Biochemist: The target is V-type ATP synthase subunit F from Synergistales.

Target sequence: MSSNPGKLKMAAVGDYESILPFQAVGIDPFFMEQGEEEQLRNLLKQLLQERYAVVFMVDRLYETQQEFIRELNESYPVSILPVPGVQGSTGIGVESIRASVERAVGMDIFSVE

Starting antibody Fv: VH: EVQLVQSGAEVKKPGASVKVSCKASGYVSSKDDIYWVRQAPGQGLEWIGEILNLIEGINFNEKFKSRATLTVDTSTSTAYLELSSLRSEDTAVYYCARGHKMEYWGQGTLVTVSS VL: DIQMTQSPSSLSASVGDRVTITCKASQNVYSQFAWFQQKPGKAPKGLIYSATSLQSGVPSRFSGSGSGTDFTLTISSLQPEDFATYYCQQGFAVPFTFGQGTKVEIK

Predicted complex (target, then binder):
């Protein structure tokens, strides 16, 4: 269920530590610590079917799906983007996440009310 | 050049089912999505559903979900819409379209439901 | 469902006129938005996708603008082949609803 009708659906896919900061700013979390290639592919299919517009994906998972992601990005109105995993407990801050989101959607959605 | 050819007009009674076909010819990407849209006489366009080929996904307008079935025969490049439990308000021209920008359209199939 | 409301429902215009048609979405659809042209007895034809991008083969006199909830289709110099009904469609949320149509007629 979408928590905010009319708002861009954004997802973050990856290990708990890496995607928790994305959840903190209202991005839908999809925790996947280890995933078989097929499980990850099926999650991407689900996200596309549910019309997610932006998918942030930790780079180690992204790399296992490069060709499929390329096809999805070319064929659908979606941006599936790699993000680095957290570099210890002080990795990603809110401002770094804002920059990544703004780059992905081409606008500053956090400063618009 | 891509062409979409749909099956011929159908006349049905209430409660029956109809199966409309949409065959693609020419250079066609097997990854192209397929959309179904209908238009009642003198009315606007209504989106019925889609097949998202790359992800093997199917989405429906909830209005039709219990009565509609969308399938594809990839060996013949033919898509099908089956609509069951027909009512008079299902009388419409049914269109298929292909491409993620809906670039290619079939000629339409008139389905008339009359009691 | 997202309601798409077009204005006007119909208009009369002469060849060479500048024509504008508007479409309002009942909620934010960002730029997931398209315009279609339909002539009597024919299938719709795509004109504009992603709110502002011209479909291949569509004359440059057609242009789209807007984002969010308010969208406009402009025909800068109406030609005889442009007399048709125009529909907007949002592509943001299933079901991908269409506007009710705007009929452009010869004055």
């Amino acid at each position: 269920m979408s928590s905010n009708p009319g708002k861009l659906k954004m997802a973050a896919v990856g290990d708990y530590e890496s995607i928790l900061p994305f959840q903190a700013v209202g991005i839908d979390p999809f925790f996947m610590e280890q995933g078989e290639e097929e499980q990850l592919r099926n999650l991407l299919k689900q996200l596309l079917q549910e019309r997610y517009a932006v998918v942030f994906m930790v780079d180690r998972l992204y790399e296992t799906q490069q060709e499929f992601i390329r096809e999805l990005n070319e064929s659908y109105p979606v941006s599936i983007l790699p993000v680095p995993g957290v570099q210890g407990s002080t990795g990603i801050g809110v401002e770094s996440i804002r920059a990544s989101v703004e780059r992905a959607v081409g606008m500053d959605i956090f400063s618009v009310e | 050049e891509v062409q979409l050819v749909q099956s011929g007009a159908e006349v049905k009674k209430p409660g029956a089912s109809v199966k409309v076909s949409c065959k693609a010819s020419g250079y066609v990407s097997s990854k192209d999505d397929i959309y179904w849209v209908r238009q009642a006489p003198g009315q606007g366009l209504e989106w019925i559903g889609e097949i998202l080929n790359l992800i093997e996904g199917i989405n429906f307008n909830e209005k039709f979900k219990s009565r509609a079935t969308l399938t594809v025969d990839t060996s013949t490049s033919t898509a099908y819409l089956e609509l069951s439990s027909l009512r008079s308000e299902d009388t419409a021209v049914y269109y298929c379209a292909r491409g993620h920008k809906m670039e290619y359209w079939g000629q339409g199939t008139l389905v008339t439901v009359s009691s | 469902d997202i309601q798409m409301t077009q204005s006007p429902s119909s208009l009369s215009a002469s060849v060479g006129d500048r024509v504008t048609i508007t479409c309002k979405a009942s909620q934010n659809v960002y730029s997931q938005f398209a315009w279609f042209q339909q002539k009597p007895g024919k299938a719709p034809k795509g004109l504009i996708y992603s709110a502002t991008s011209l479909q291949s083969g569509v004359p440059s006199r057609f242009s789209g603008s807007g984002s969010g909830t308010d969208f406009t289709l402009t025909i800068s110099s109406l030609q005889p082949e442009d007399f048709a009904t125009y529909y907007c469609q949002q592509g943001f949320a299933v079901p991908f609803t269409f506007g009710q149509g705007t009929k452009v007629e010869i004055k």

Structural biologist: All structures and binding outcomes here are computed predictions, not measurements.

Biochemist: Numbering each chain sequentially, what's the binding verdict on light-chain F92T, in CDR-L3?

Structural biologist: Indifferent: no real change is predicted. Phe92 rests against the target's Gly6 and Leu8, while threonine only grazes target Arg51. The ring's packing seems dispensable, and the starting sequence remains the working design.

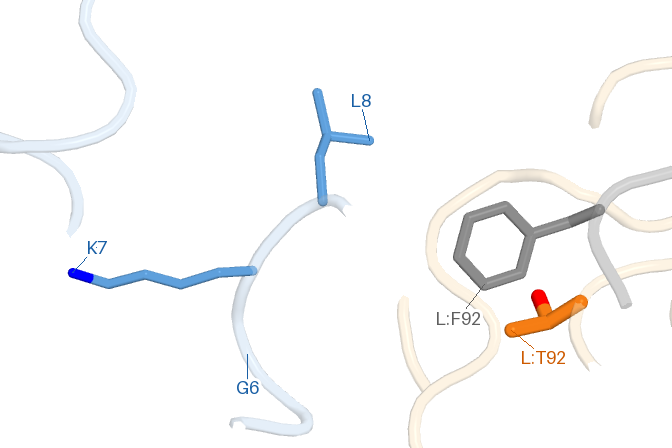
Light-chain F92T with target Gly6, Lys7 and Leu8, the old side chain in gray, the new in orange and the target in blue. Only one of the repeated predictions is pictured each time, with dashes for its possible hydrogen bonds; only those that persist from model to model count as bonds in the text.

Biochemist: Is light-chain G91S, next door, likely to strengthen binding?

Structural biologist: Yes, the prediction says so, and it joins the working design. Gly91 has no lasting target contact, and serine just brushes target Arg51, while light-chain Tyr30 loses contacts with target Lys7 and Leu8. That hardly explains a gain, though replacing flexible glycine may steady the loop.

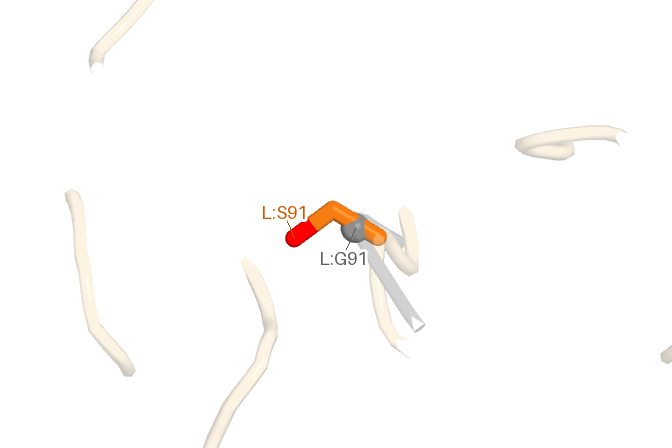
Light-chain G91S, with no target residue near enough to draw.

Biochemist: Would one expect heavy-chain E50W with I58N, both in CDR-H2, to bind less well than the working design?

Structural biologist: Yes, much weaker binding is expected, so neither stays. Tryptophan gives up Glu50's salt bridge to target Arg51, and heavy-chain Asn59 loses a hydrogen bond to target Gln49. Position 58 keeps its backbone bond to Gln49. The bulky ring may fit poorly, but either edit could be responsible.

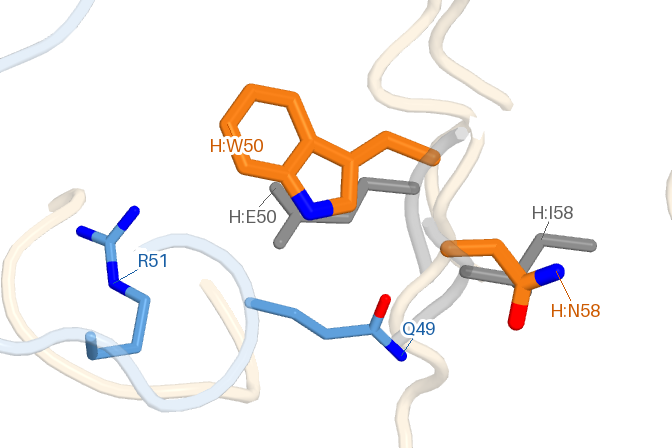
Heavy-chain E50W and I58N with target Gln49 and Arg51.

Biochemist: What's the verdict on light-chain F92R?

Structural biologist: Unfavorable: weaker predicted binding, so Phe92 stays. Arginine trades packing on target Gly6 and Leu8 for a hydrogen bond to target Lys7's backbone. Since threonine loses that packing harmlessly, I suspect the positive charge, close to the target's Lys7, Lys9 and Arg51.

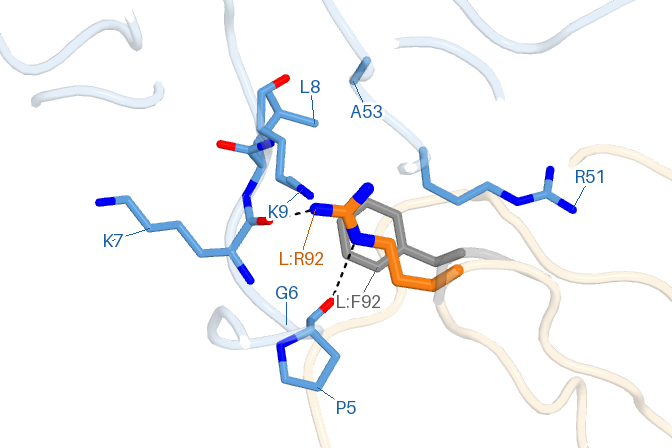
Light-chain F92R with target residues including Lys7, Leu8, Lys9 and Arg51.

Biochemist: Is heavy-chain E50V likely to strengthen binding?

Structural biologist: No, it is predicted to be neutral and isn't kept. The salt bridge to target Arg51 and heavy-chain Asn59's bond to target Gln49 disappear again, while light-chain Tyr30 and Gln32 reach target Phe110. Those gains may compensate, but the lost bridge alone seems unlikely to explain the earlier double edit's drop.

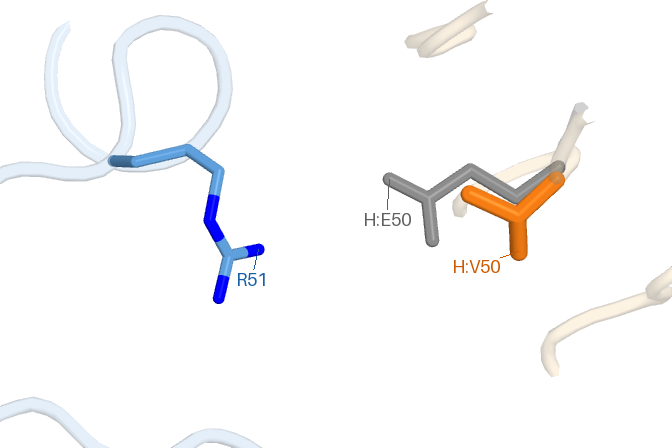
Heavy-chain E50V with target Arg51.

Biochemist: Is light-chain S31K, in CDR-L1, predicted to bind less well than the working design?

Structural biologist: No, comparable binding is predicted. Neither serine nor lysine holds a contact with the target, so the added charge apparently has no partner. Ser31 stays.

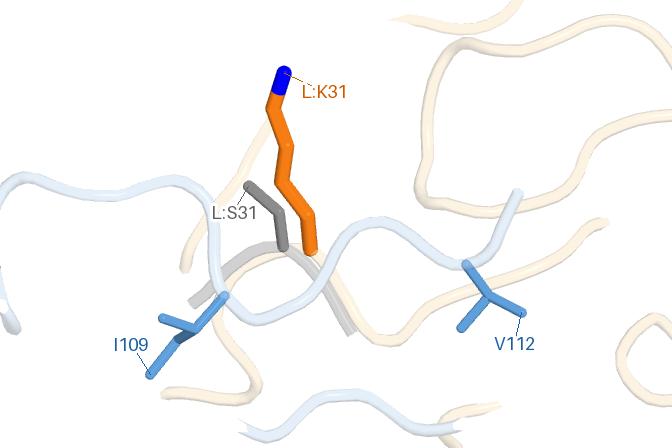
Light-chain S31K with target Ile109 and Val112.

Biochemist: How does heavy-chain H100R, in CDR-H3, fare?

Structural biologist: Favorably: stronger binding is predicted, and it enters the working design. Histidine lies against target Ser75 and Tyr76. The longer arginine hydrogen-bonds to Ser75's backbone and packs against Tyr76 and target Val112. Light-chain Tyr30, Gln32 and Phe92 also meet target Phe110, though heavy-chain Leu54 leaves target Phe68. Reach and positive charge may both help.

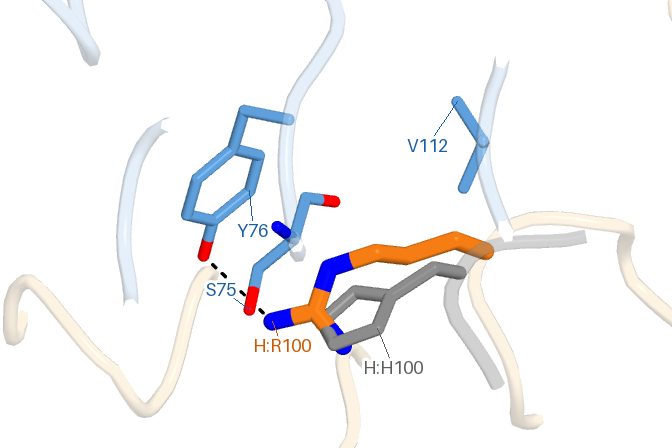
Heavy-chain H100R with target Ser75, Tyr76 and Val112.

Biochemist: Are heavy-chain D33E, in CDR-H1, and light-chain V94P, in CDR-L3, likely to strengthen binding together?

Structural biologist: No, they are predicted to weaken it greatly, and both are dropped. Glu33 gains a salt bridge to target Arg51 and still leans on target Tyr76, but loses aspartate's hydrogen bond to that tyrosine. Proline gives up valine's faint touch on Arg51 and may distort its loop. This trial can't separate the two.

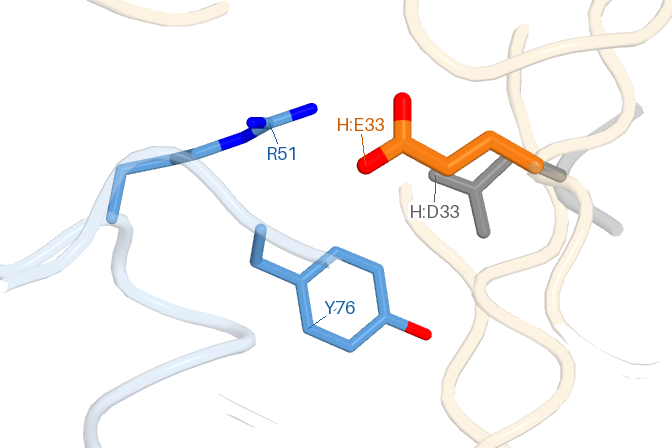
Heavy-chain D33E with target Arg51 and Tyr76.

Biochemist: Would one expect heavy-chain I55V, in CDR-H2, with light-chain F96D, in CDR-L3, to bind less well?

Structural biologist: No, better binding is expected, and both carry forward. Valine keeps isoleucine's packing on the target's helical Lys45 and Leu48, but not Gln49. Asp96 replaces a ring lying against target Arg51 with a salt bridge, and light-chain Ser91's backbone now bonds to Arg51 too. Some contacts with target Phe110 and Val112 go. The charge pairing is an appealing explanation, but neither edit is tested alone.

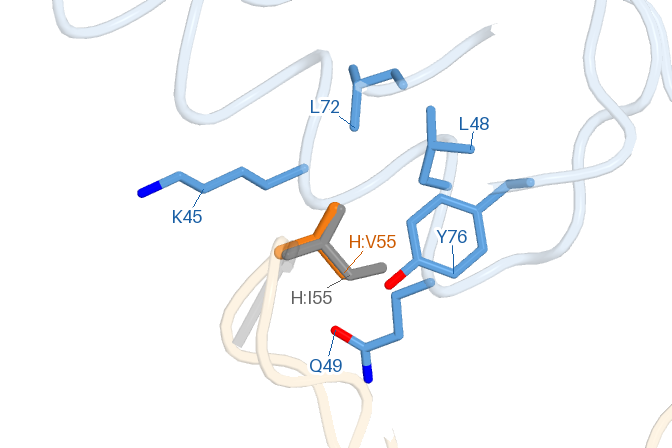
Heavy-chain I55V with target Lys45, Leu48, Gln49, Leu72 and Tyr76.

Biochemist: What's the verdict on heavy-chain L54G, in CDR-H2?

Structural biologist: Strongly unfavorable: far weaker predicted binding, so Leu54 stays. Leucine nestles against target Glu71, Leu72 and Tyr76, whereas glycine offers just a backbone hydrogen bond to Tyr76. Heavy-chain Val55 picks up contact with that tyrosine, but apparently cannot replace the lost hydrophobic packing.

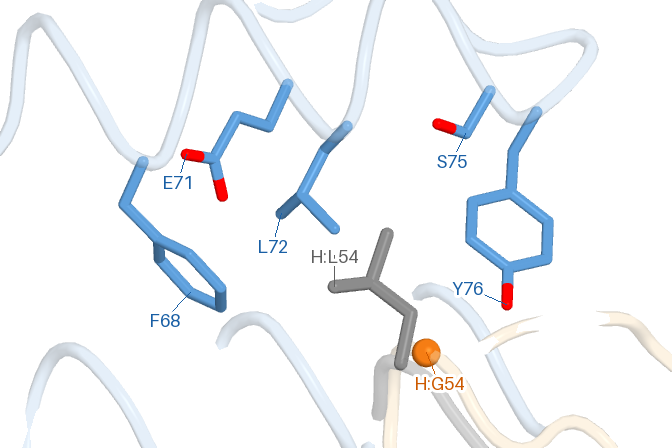
Heavy-chain L54G with target Phe68, Glu71, Leu72, Ser75 and Tyr76.

Biochemist: Is heavy-chain R100K likely to strengthen binding?

Structural biologist: No, it's probably neutral by the prediction, and Arg100 remains. Lysine still sits against target Ser75 without bonding to its backbone, and heavy-chain Leu54 regains target Phe68. A long, positive side chain may matter more than that hydrogen bond.

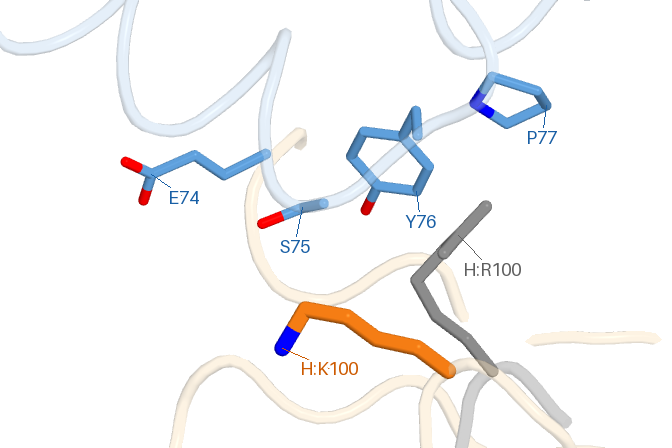
Heavy-chain R100K with target Glu74, Ser75, Tyr76 and Pro77.

Biochemist: Is the light-chain V94L variant expected to bind less well?

Structural biologist: No, similar binding is expected. Valine now packs against target Arg51, and leucine does likewise, so the extra carbon seems to add nothing. The working design keeps Val94.

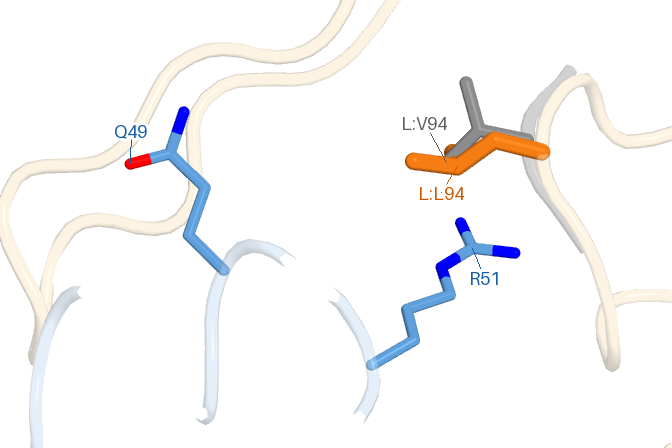
Light-chain V94L with target Gln49 and Arg51.

Biochemist: And the verdict on heavy-chain L52T, in CDR-H2?

Structural biologist: Very unfavorable: much weaker binding is predicted, so Leu52 stays. Leucine only skims target Leu48, Gln49 and Tyr76. Threonine packs against Tyr76, but the loop's contacts rearrange: heavy-chain Ile58 and Asn59 lose hydrogen bonds to Gln49, while Val55 gains one. I infer that Leu52 holds the loop in position.

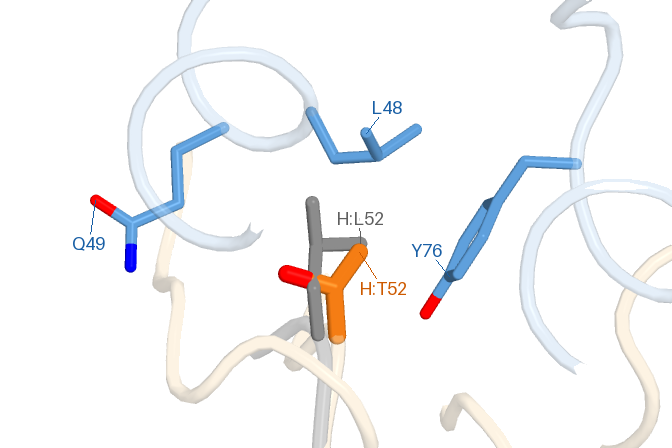
Heavy-chain L52T with target Leu48, Gln49 and Tyr76.

Biochemist: Is heavy-chain L54E with light-chain N28A, in CDR-L1, likely to strengthen binding?

Structural biologist: No, the prediction is a large loss, and neither is kept. Glu54 retains contact with target Leu72 and Tyr76 and hydrogen-bonds to target Ser75, but brings a negative charge beside target Glu71. Ala28 settles against target Gly6, which asparagine hardly reaches. Repulsion at a hydrophobic site is plausible given the glycine result, though N28A could contribute.

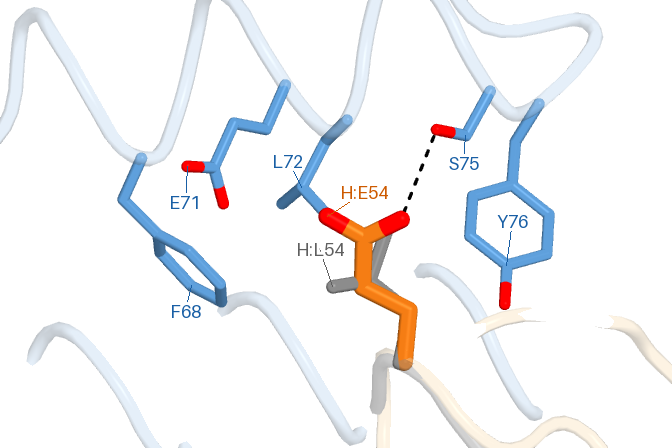
Heavy-chain L54E with target Phe68, Glu71, Leu72, Ser75 and Tyr76.

Biochemist: Would one expect heavy-chain D33E alone to bind less well?

Structural biologist: Yes, far weaker binding is expected, so Asp33 stays. Glutamate again touches target Tyr76 without the hydrogen bond, and heavy-chain Arg100 loses its bond to target Ser75. The charge is unchanged, so the extra length probably spoils the geometry. This edit could account for the earlier loss alongside V94P, leaving proline's own effect unknown.

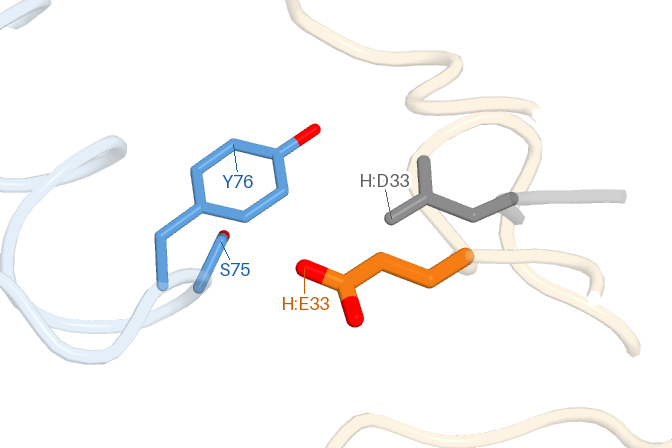
Heavy-chain D33E with target Ser75 and Tyr76.

Biochemist: Which design comes out best overall?

Structural biologist: The one with heavy-chain I55V and H100R and light-chain G91S and F96D. It is predicted to bind far better than the start, with moderate confidence in the modelled interface.

Final sequence: VH: EVQLVQSGAEVKKPGASVKVSCKASGYVSSKDDIYWVRQAPGQGLEWIGEILNLVEGINFNEKFKSRATLTVDTSTSTAYLELSSLRSEDTAVYYCARGRKMEYWGQGTLVTVSS VL: DIQMTQSPSSLSASVGDRVTITCKASQNVYSQFAWFQQKPGKAPKGLIYSATSLQSGVPSRFSGSGSGTDFTLTISSLQPEDFATYYCQQSFAVPDTFGQGTKVEIK

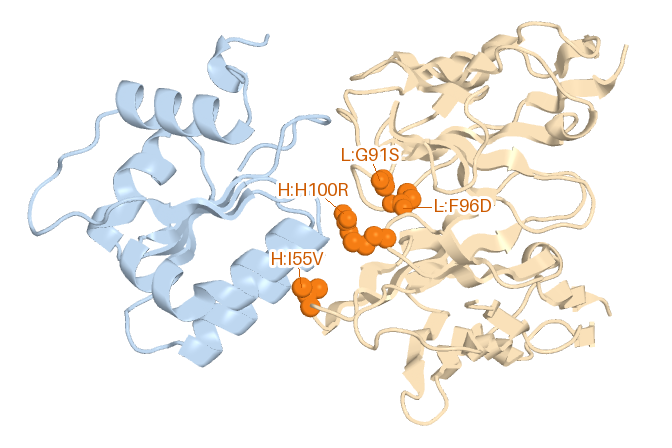
The whole final complex, with the target pale blue, the binder pale orange and side chains that differ from the start as orange spheres.

Biochemist: So what does this target want from a binder?

Structural biologist: Around target Leu72, Ser75 and Tyr76, the predictions favor three heavy-chain features: a short hydrogen-bonding aspartate at 33, hydrophobic leucines at 52 and 54, and arginine or lysine at 100. Heavy-chain Val55 covers target Lys45 and Leu48, while heavy-chain Lys31 and Glu56 pair with target Glu71 and Lys45, although those salt bridges go untested.

At target Arg51, they favor light-chain Ser91 over glycine, accept valine or leucine at light-chain 94, and support light-chain Asp96, with the caveat that it arrives alongside Val55. Heavy-chain Glu50 also pairs with Arg51 but appears replaceable by valine.

They argue against lengthening heavy-chain Asp33, swapping heavy-chain Leu52 for threonine, stripping away heavy-chain Leu54's side chain, or putting arginine at light-chain 92 near the target's lysines. An acid facing target Glu71 and tryptophan at heavy-chain 50 also look risky, though each appears only in a double edit.